Varying a nanobody against antibiotic biosynthesis monooxygenase

The target is an antibiotic biosynthesis monooxygenase, or one domain of it, and the binder is a nanobody. The site is mostly helical, with smaller contributions from strands and a loop. Every structure and every verdict on binding here comes from computation rather than experiment.

Target sequence: MTYITNVFHMTVEPEALEEFKGLIAQIIALSNKEPETLIYEYSLGQDGRSVHIVERYLTDGVLPHVENTFGPFAERFLKLATIHALYVYGEPPADLRAKLQSFGAVFLAPLAGFARATVAA

Starting nanobody: QLQLVETGGGLVKPGGSLRLSCVVSGFTISDANMAWVRQAPGKELEWVSSIIVKWGVTYYEDSVKGRFTISTDNAKNTLYLQMSSLKPEDTAVYYCARTAGLPPRARITHWGQGTQVTVSS

Co-folded model of the target and the binder:
Amino acid sequence: MTYITNVFHMTVEPEALEEFKGLIAQIIALSNKEPETLIYEYSLGQDGRSVHIVERYLTDGVLPHVENTFGPFAERFLKLATIHALYVYGEPPADLRAKLQSFGAVFLAPLAGFARATVAA
Amino acid sequence: QLQLVETGGGLVKPGGSLRLSCVVSGFTISDANMAWVRQAPGKELEWVSSIIVKWGVTYYEDSVKGRFTISTDNAKNTLYLQMSSLKPEDTAVYYCARTAGLPPRARITHWGQGTQVTVSS
Repeated sequence: MTYITNVFHMTVEPEALEEFKGLIAQIIALSNKEPETLIYEYSLGQDGRSVHIVERYLTDGVLPHVENTFGPFAERFLKLATIHALYVYGEPPADLRAKLQSFGAVFLAPLAGFARATVAA
Repeated sequence: QLQLVETGGGLVKPGGSLRLSCVVSGFTISDANMAWVRQAPGKELEWVSSIIVKWGVTYYEDSVKGRFTISTDNAKNTLYLQMSSLKPEDTAVYYCARTAGLPPRARITHWGQGTQVTVSS
């Protein structure tokens, strides 16, 4: 299994945070139905405005998530949040790499390490 | 060969309107992030407006919000800037640009020769 892991660094201004929470609840609910989306987590910094997303997909799951799940919310999301960086871990195929580049992705290839597979209960 | 060709500049009185056009070739505009930038005489290049064409998400510099509208006609591979309520401060050479990354950290990768807009009594 090959994974693509994305880490976004963003800000959401405090006055927009409640609206942002409502928006991402909808995106999270739809993402939870995607079998190829393995991690989809938002975290808030202690400054109350820094937001990080950690996402992990099976490689074939990235584009369906971006286009079908995120796409309908993209306009509102990008009005509420400012993306400062995107880091992409793994070896995305050329088509995926090109699309991630449009978000300003910095690509990092695997160097060493492991990920444990989740054992189904 | 990538080309961006701006047209539609001219002389207009304050309060007037112009529509700038930019026909692109060598790439499909619906796959791109596009921008308008301008340079007044003796000043540095200034970002005006951006669009993530795939999602129709638009961004504007504060001084042009409500007066300028960025849009595309994907079938004609053309970017537009509709300018209204023009002010003398809007006098500049306007450039159509293709960008990488998202505002505010987007970088210009390609741009055209520009079209002159002059707002004068």

Residues are numbered sequentially along each chain, not by an antibody scheme. Each variant is made from and compared with the parent, the best design so far.

The first variant makes the swap G101Q in CDR3, the nanobody's third binding loop. The starting design has no reliable placement on the target, so the glycine has no contacts to describe. For binding, G101Q is predicted to be harmful. The variant cannot be placed either, which leaves the cause open, and the parent stays.

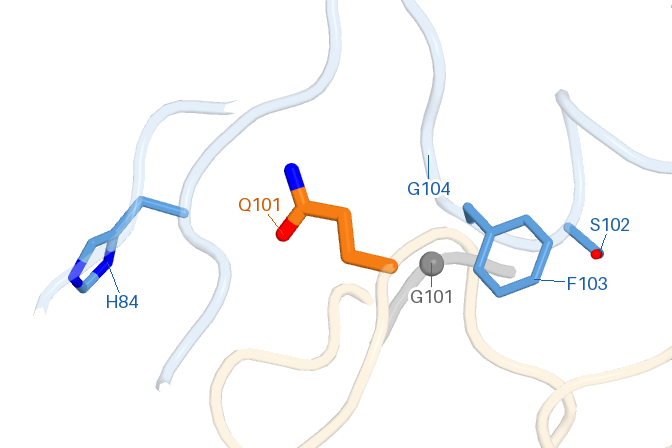
G101Q near target H84, S102, F103 and G104, with the old side chain in gray, the new one in orange and target residues in blue. Throughout, dashed lines are the polar contacts of just the one model drawn; the text follows the consensus of the predictions, so the two can differ.

A100E+P103S changes two CDR3 residues of the same unplaced parent. If these swaps are made, the nanobody is expected to bind far better, and this variant becomes the parent. Binder E100 rests against target Q101, while binder S103 grazes target I83. The added contact may help, as may freeing the backbone from proline, but neither swap can be credited alone.

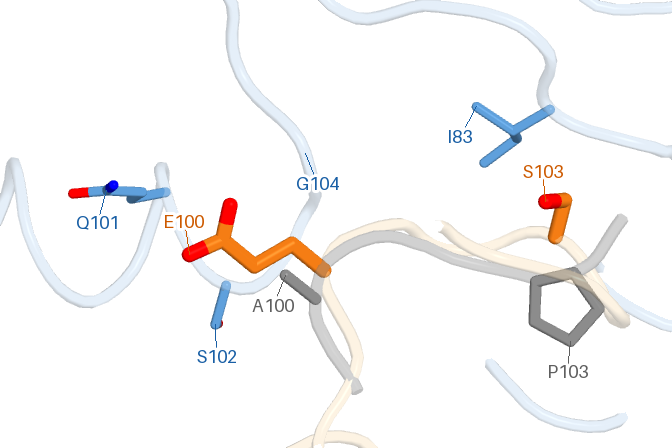
A100E+P103S with target I83, Q101, S102 and G104.

S103N replaces that serine, which only brushes target I83. With this swap, the nanobody is modelled to bind more tightly, and N103 is carried forward. The asparagine makes a hydrogen bond to the backbone of target I83, probably because its amide reaches farther than serine's hydroxyl.

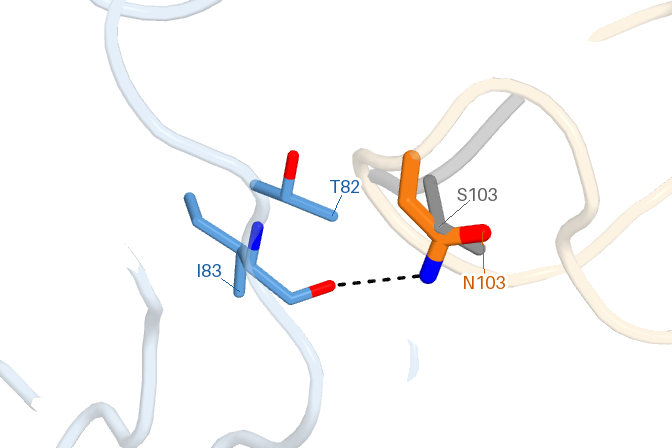
S103N with target T82 and I83.

L102F alters a CDR3 leucine that lies against target I83 and F103. The predicted effect on binding is very harmful, and the leucine stays. The variant has no dependable pose. Both side chains are hydrophobic, so the trouble may be the size and flat shape of the ring.

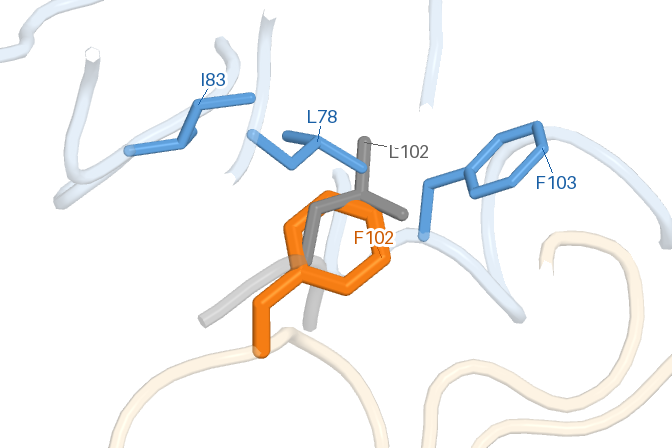
L102F with target L78, I83 and F103.

Y59H, in CDR2, changes a tyrosine that hydrogen-bonds to the backbone of target L78. If it is made, the nanobody is predicted to bind worse, so the tyrosine remains. Histidine only skims target L78 and K79, and is probably too short to keep the bond.

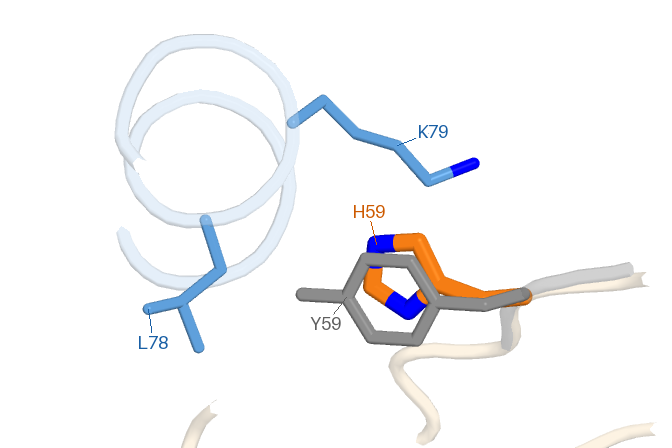
Y59H with target L78 and K79.

K54V replaces a CDR2 lysine that forms a salt bridge with target E67. This variant is computed to bind more tightly and becomes the parent. The valine nestles against target E67, K99 and F103, and other contacts shift. Binder S30 gains a hydrogen bond from its backbone to target K99, and binder W55 gains one to the backbone of target V66. Binder V57 moves from target L78 to A74, while binder T58 and Y59 lose their hydrogen bonds to target K79 and L78. A compact, uncharged side chain plausibly suits a spot beside the target's aromatic F103 and positive K99, enough to outweigh a salt bridge.

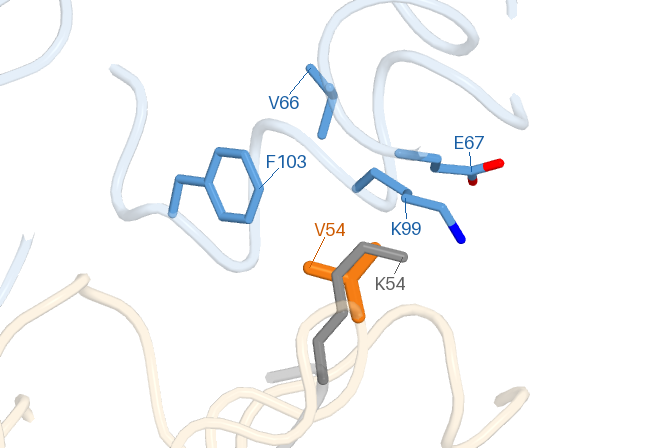
K54V with target V66, E67, K99 and F103.

G101Q is now made in this parent, where the glycine shares a backbone-to-backbone hydrogen bond with target S102. For predicted binding, the swap is very harmful, and it is dropped. The glutamine makes only glancing contact with target S102, F103 and G104. Binder E100 gains a backbone bond with target G104 but stops resting on target Q101. Glycine's lack of a side chain probably lets the two backbones approach closely.

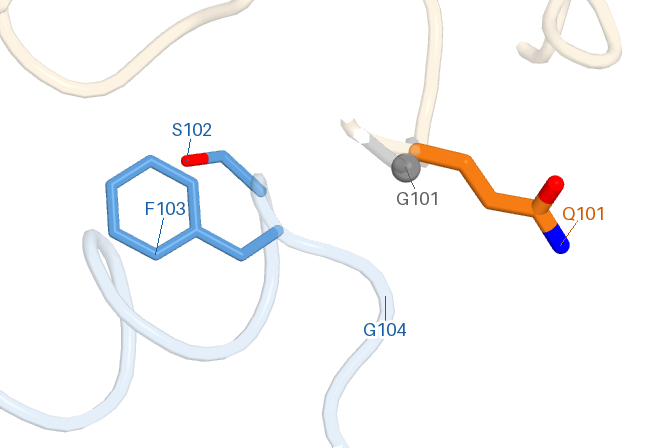
G101Q with target S102, F103 and G104.

V54I adds one carbon to the valine that touches target E67, K99 and F103. With this swap, the nanobody is expected to bind about equally well, and valine stays. Isoleucine keeps target E67 and F103, but both it and binder S30 lose their contacts with target K99. The extra bulk seems tolerated without adding anything.

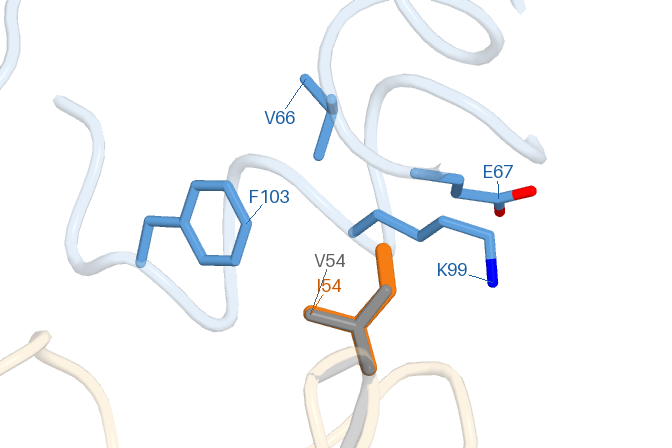
V54I with target V66, E67, K99 and F103.

D31Y changes a CDR1 aspartate that touches target A98 and forms a salt bridge with target K99. The variant is modelled to bind much like the parent, which is retained. Tyrosine spreads over target L63, V66, E67, K99 and F103, and hydrogen-bonds to target E67 and, through its own backbone, to target S102. Losing the salt bridge and the bond from binder S30 to target K99 may cancel these gains.

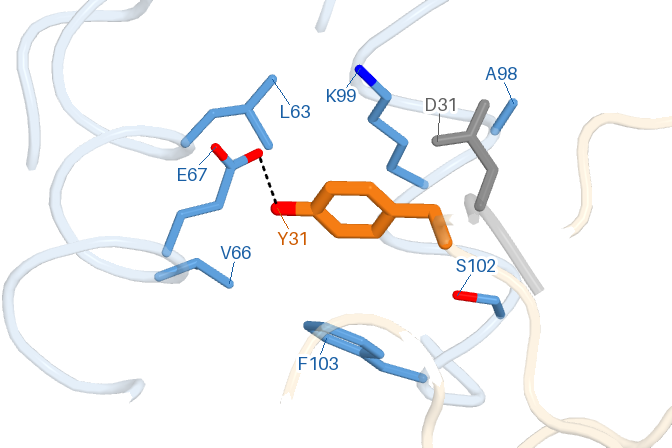
D31Y with target L63, V66, E67, A98, K99, S102 and F103.

E100Y replaces the CDR3 glutamate that lies against target Q101 and hydrogen-bonds to it. For binding, the swap is predicted to be harmful, and glutamate stays. The tyrosine touches target Q101 and G104 and bonds to the backbone of target A105. That new bond apparently does not make up for the one lost to target Q101.

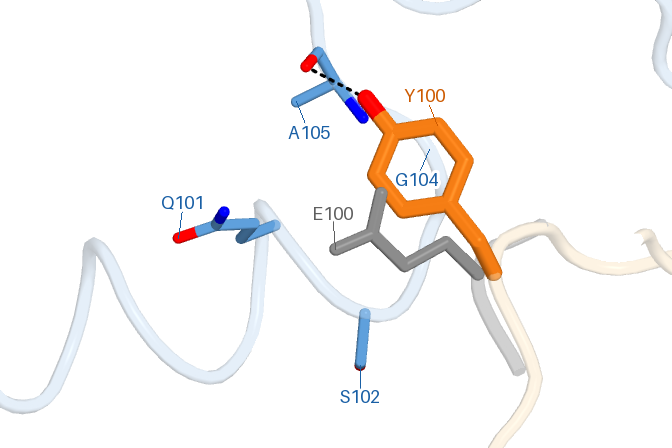
E100Y with target Q101, S102, G104 and A105.

G101V+L102R changes both the glycine bonded to target S102 and the leucine against target I83 and F103. If both swaps are made, the nanobody is expected to bind far worse, so neither is kept. No trustworthy pose emerges. Valine may crowd the backbone and arginine may put a charge on a hydrophobic surface, but their effects cannot be separated.

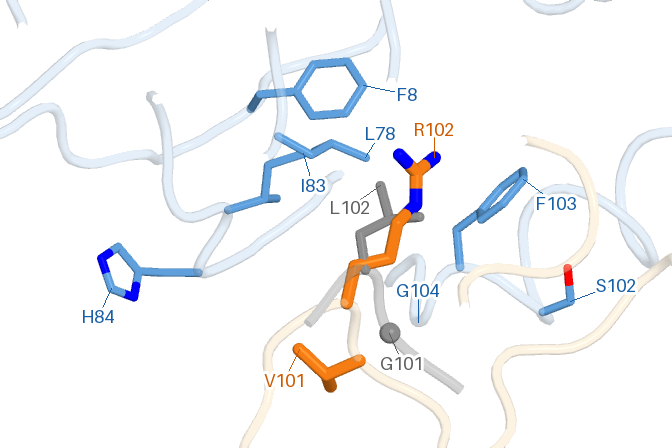
G101V+L102R with target F8, L78, I83, S102 and F103.

L102N changes only the leucine that contacts target I83 and F103. This variant is predicted to bind far more loosely and is set aside. It cannot be placed reliably. Asparagine is close to leucine in size but polar, which suggests that this patch needs hydrophobic character as well as fit.

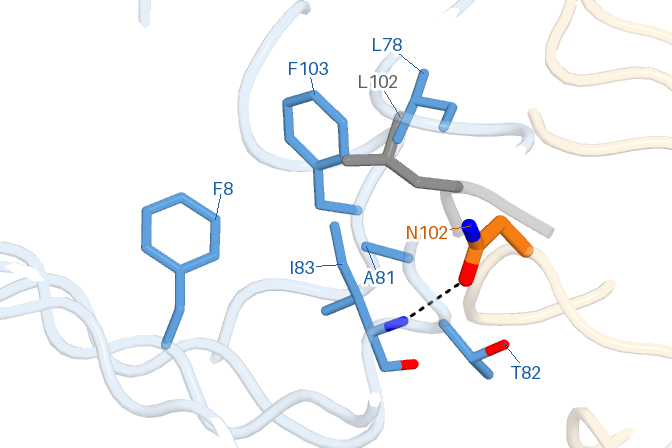
L102N with target F8, L78, A81, T82, I83 and F103.

W55M+L102V changes the same leucine along with a CDR2 tryptophan that covers target V66, F70, G71, A74, L78 and F103 and bonds to the V66 backbone. The computed effect on binding is very harmful, and the parent stands. The variant has no settled position on the target. Both replacements are hydrophobic but smaller and may leave gaps, though neither can be blamed alone.

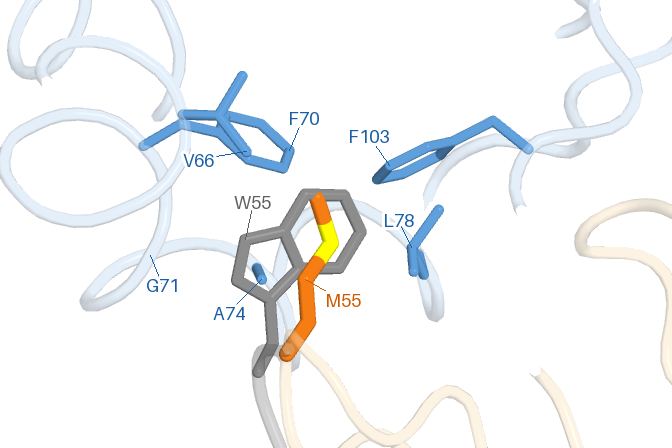
W55M with target V66, F70, G71, A74, L78 and F103.

W55E changes just the tryptophan on that broad helical patch. If it is made, the nanobody is predicted to bind far worse, and tryptophan stays. Again there is no reliable pose. Glutamate lacks the large ring and would bring a charge to a mostly nonpolar surface, a likely reason for the loss.

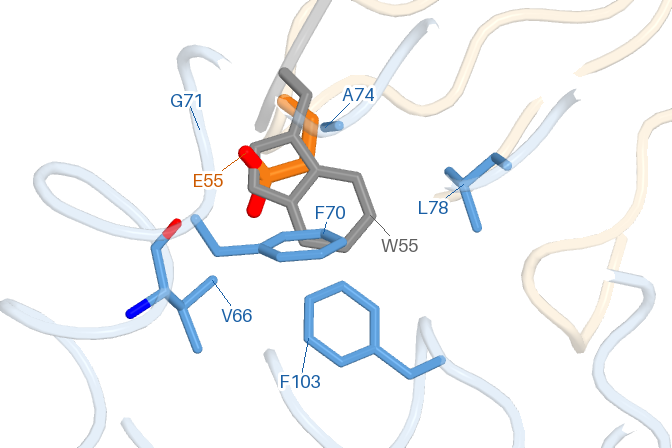
W55E with target V66, F70, G71, A74, L78 and F103.

D31F+N33L replaces the CDR1 aspartate paired with target K99 and an asparagine that hydrogen-bonds to the backbone of target S102. The variant is modelled to bind more loosely and is not kept. Binder F31 covers target L63, V66, E67, K99 and F103, while binder L33 hardly reaches target S102. Binder S30 loses its bond to target K99, and binder E100 loses its hold on target Q101. Since tyrosine is tolerated at position 31, suspicion falls on N33L, but no variant isolates it.

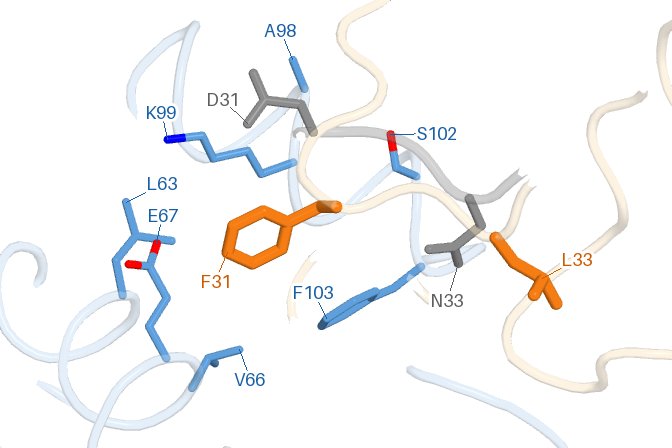
D31F+N33L with target L63, V66, E67, K99, S102 and F103.

The best design overall carries K54V+A100E+P103N relative to the start. It is predicted to bind far better than the start, with a confidently modelled interface.

Final nanobody: QLQLVETGGGLVKPGGSLRLSCVVSGFTISDANMAWVRQAPGKELEWVSSIIVVWGVTYYEDSVKGRFTISTDNAKNTLYLQMSSLKPEDTAVYYCARTEGLNPRARITHWGQGTQVTVSS

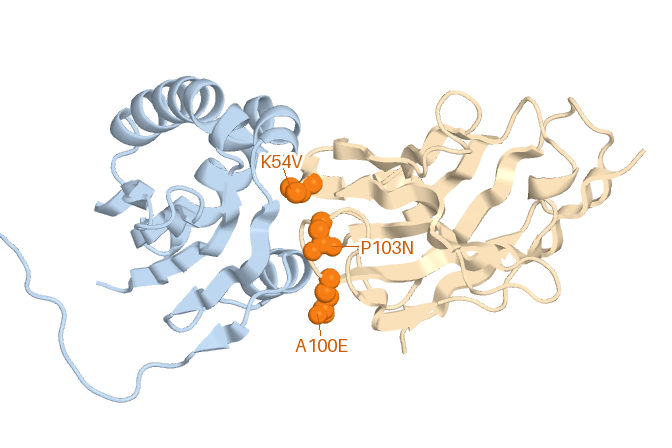
The final complex, with the target in pale blue, the binder in pale orange and side chains that differ from the start as orange spheres.

Against this target, the predictions favor three hydrophobic binder residues gathered around target F103: a large tryptophan at 55, leucine at 102, and valine or isoleucine rather than lysine at 54. Around them, they favor keeping polar contacts: binder E100 with target Q101, and binder G101 and N33 with the backbone of target S102. Binder S30 and D31 engage target K99, although tyrosine serves about as well at 31, and binder V57 rests on target A74 and E75. Asparagine at binder position 103 and tyrosine at 59 are preferred where tested, though neither is among the final contacts.

The changes to avoid, by these predictions, are adding a side chain at binder position 101, making 102 aromatic or polar, putting a charge in place of the ring at 55, and trading the glutamate at 100 for tyrosine. Covering more of the target brings no predicted gain in the variants that give up established polar contacts to do it.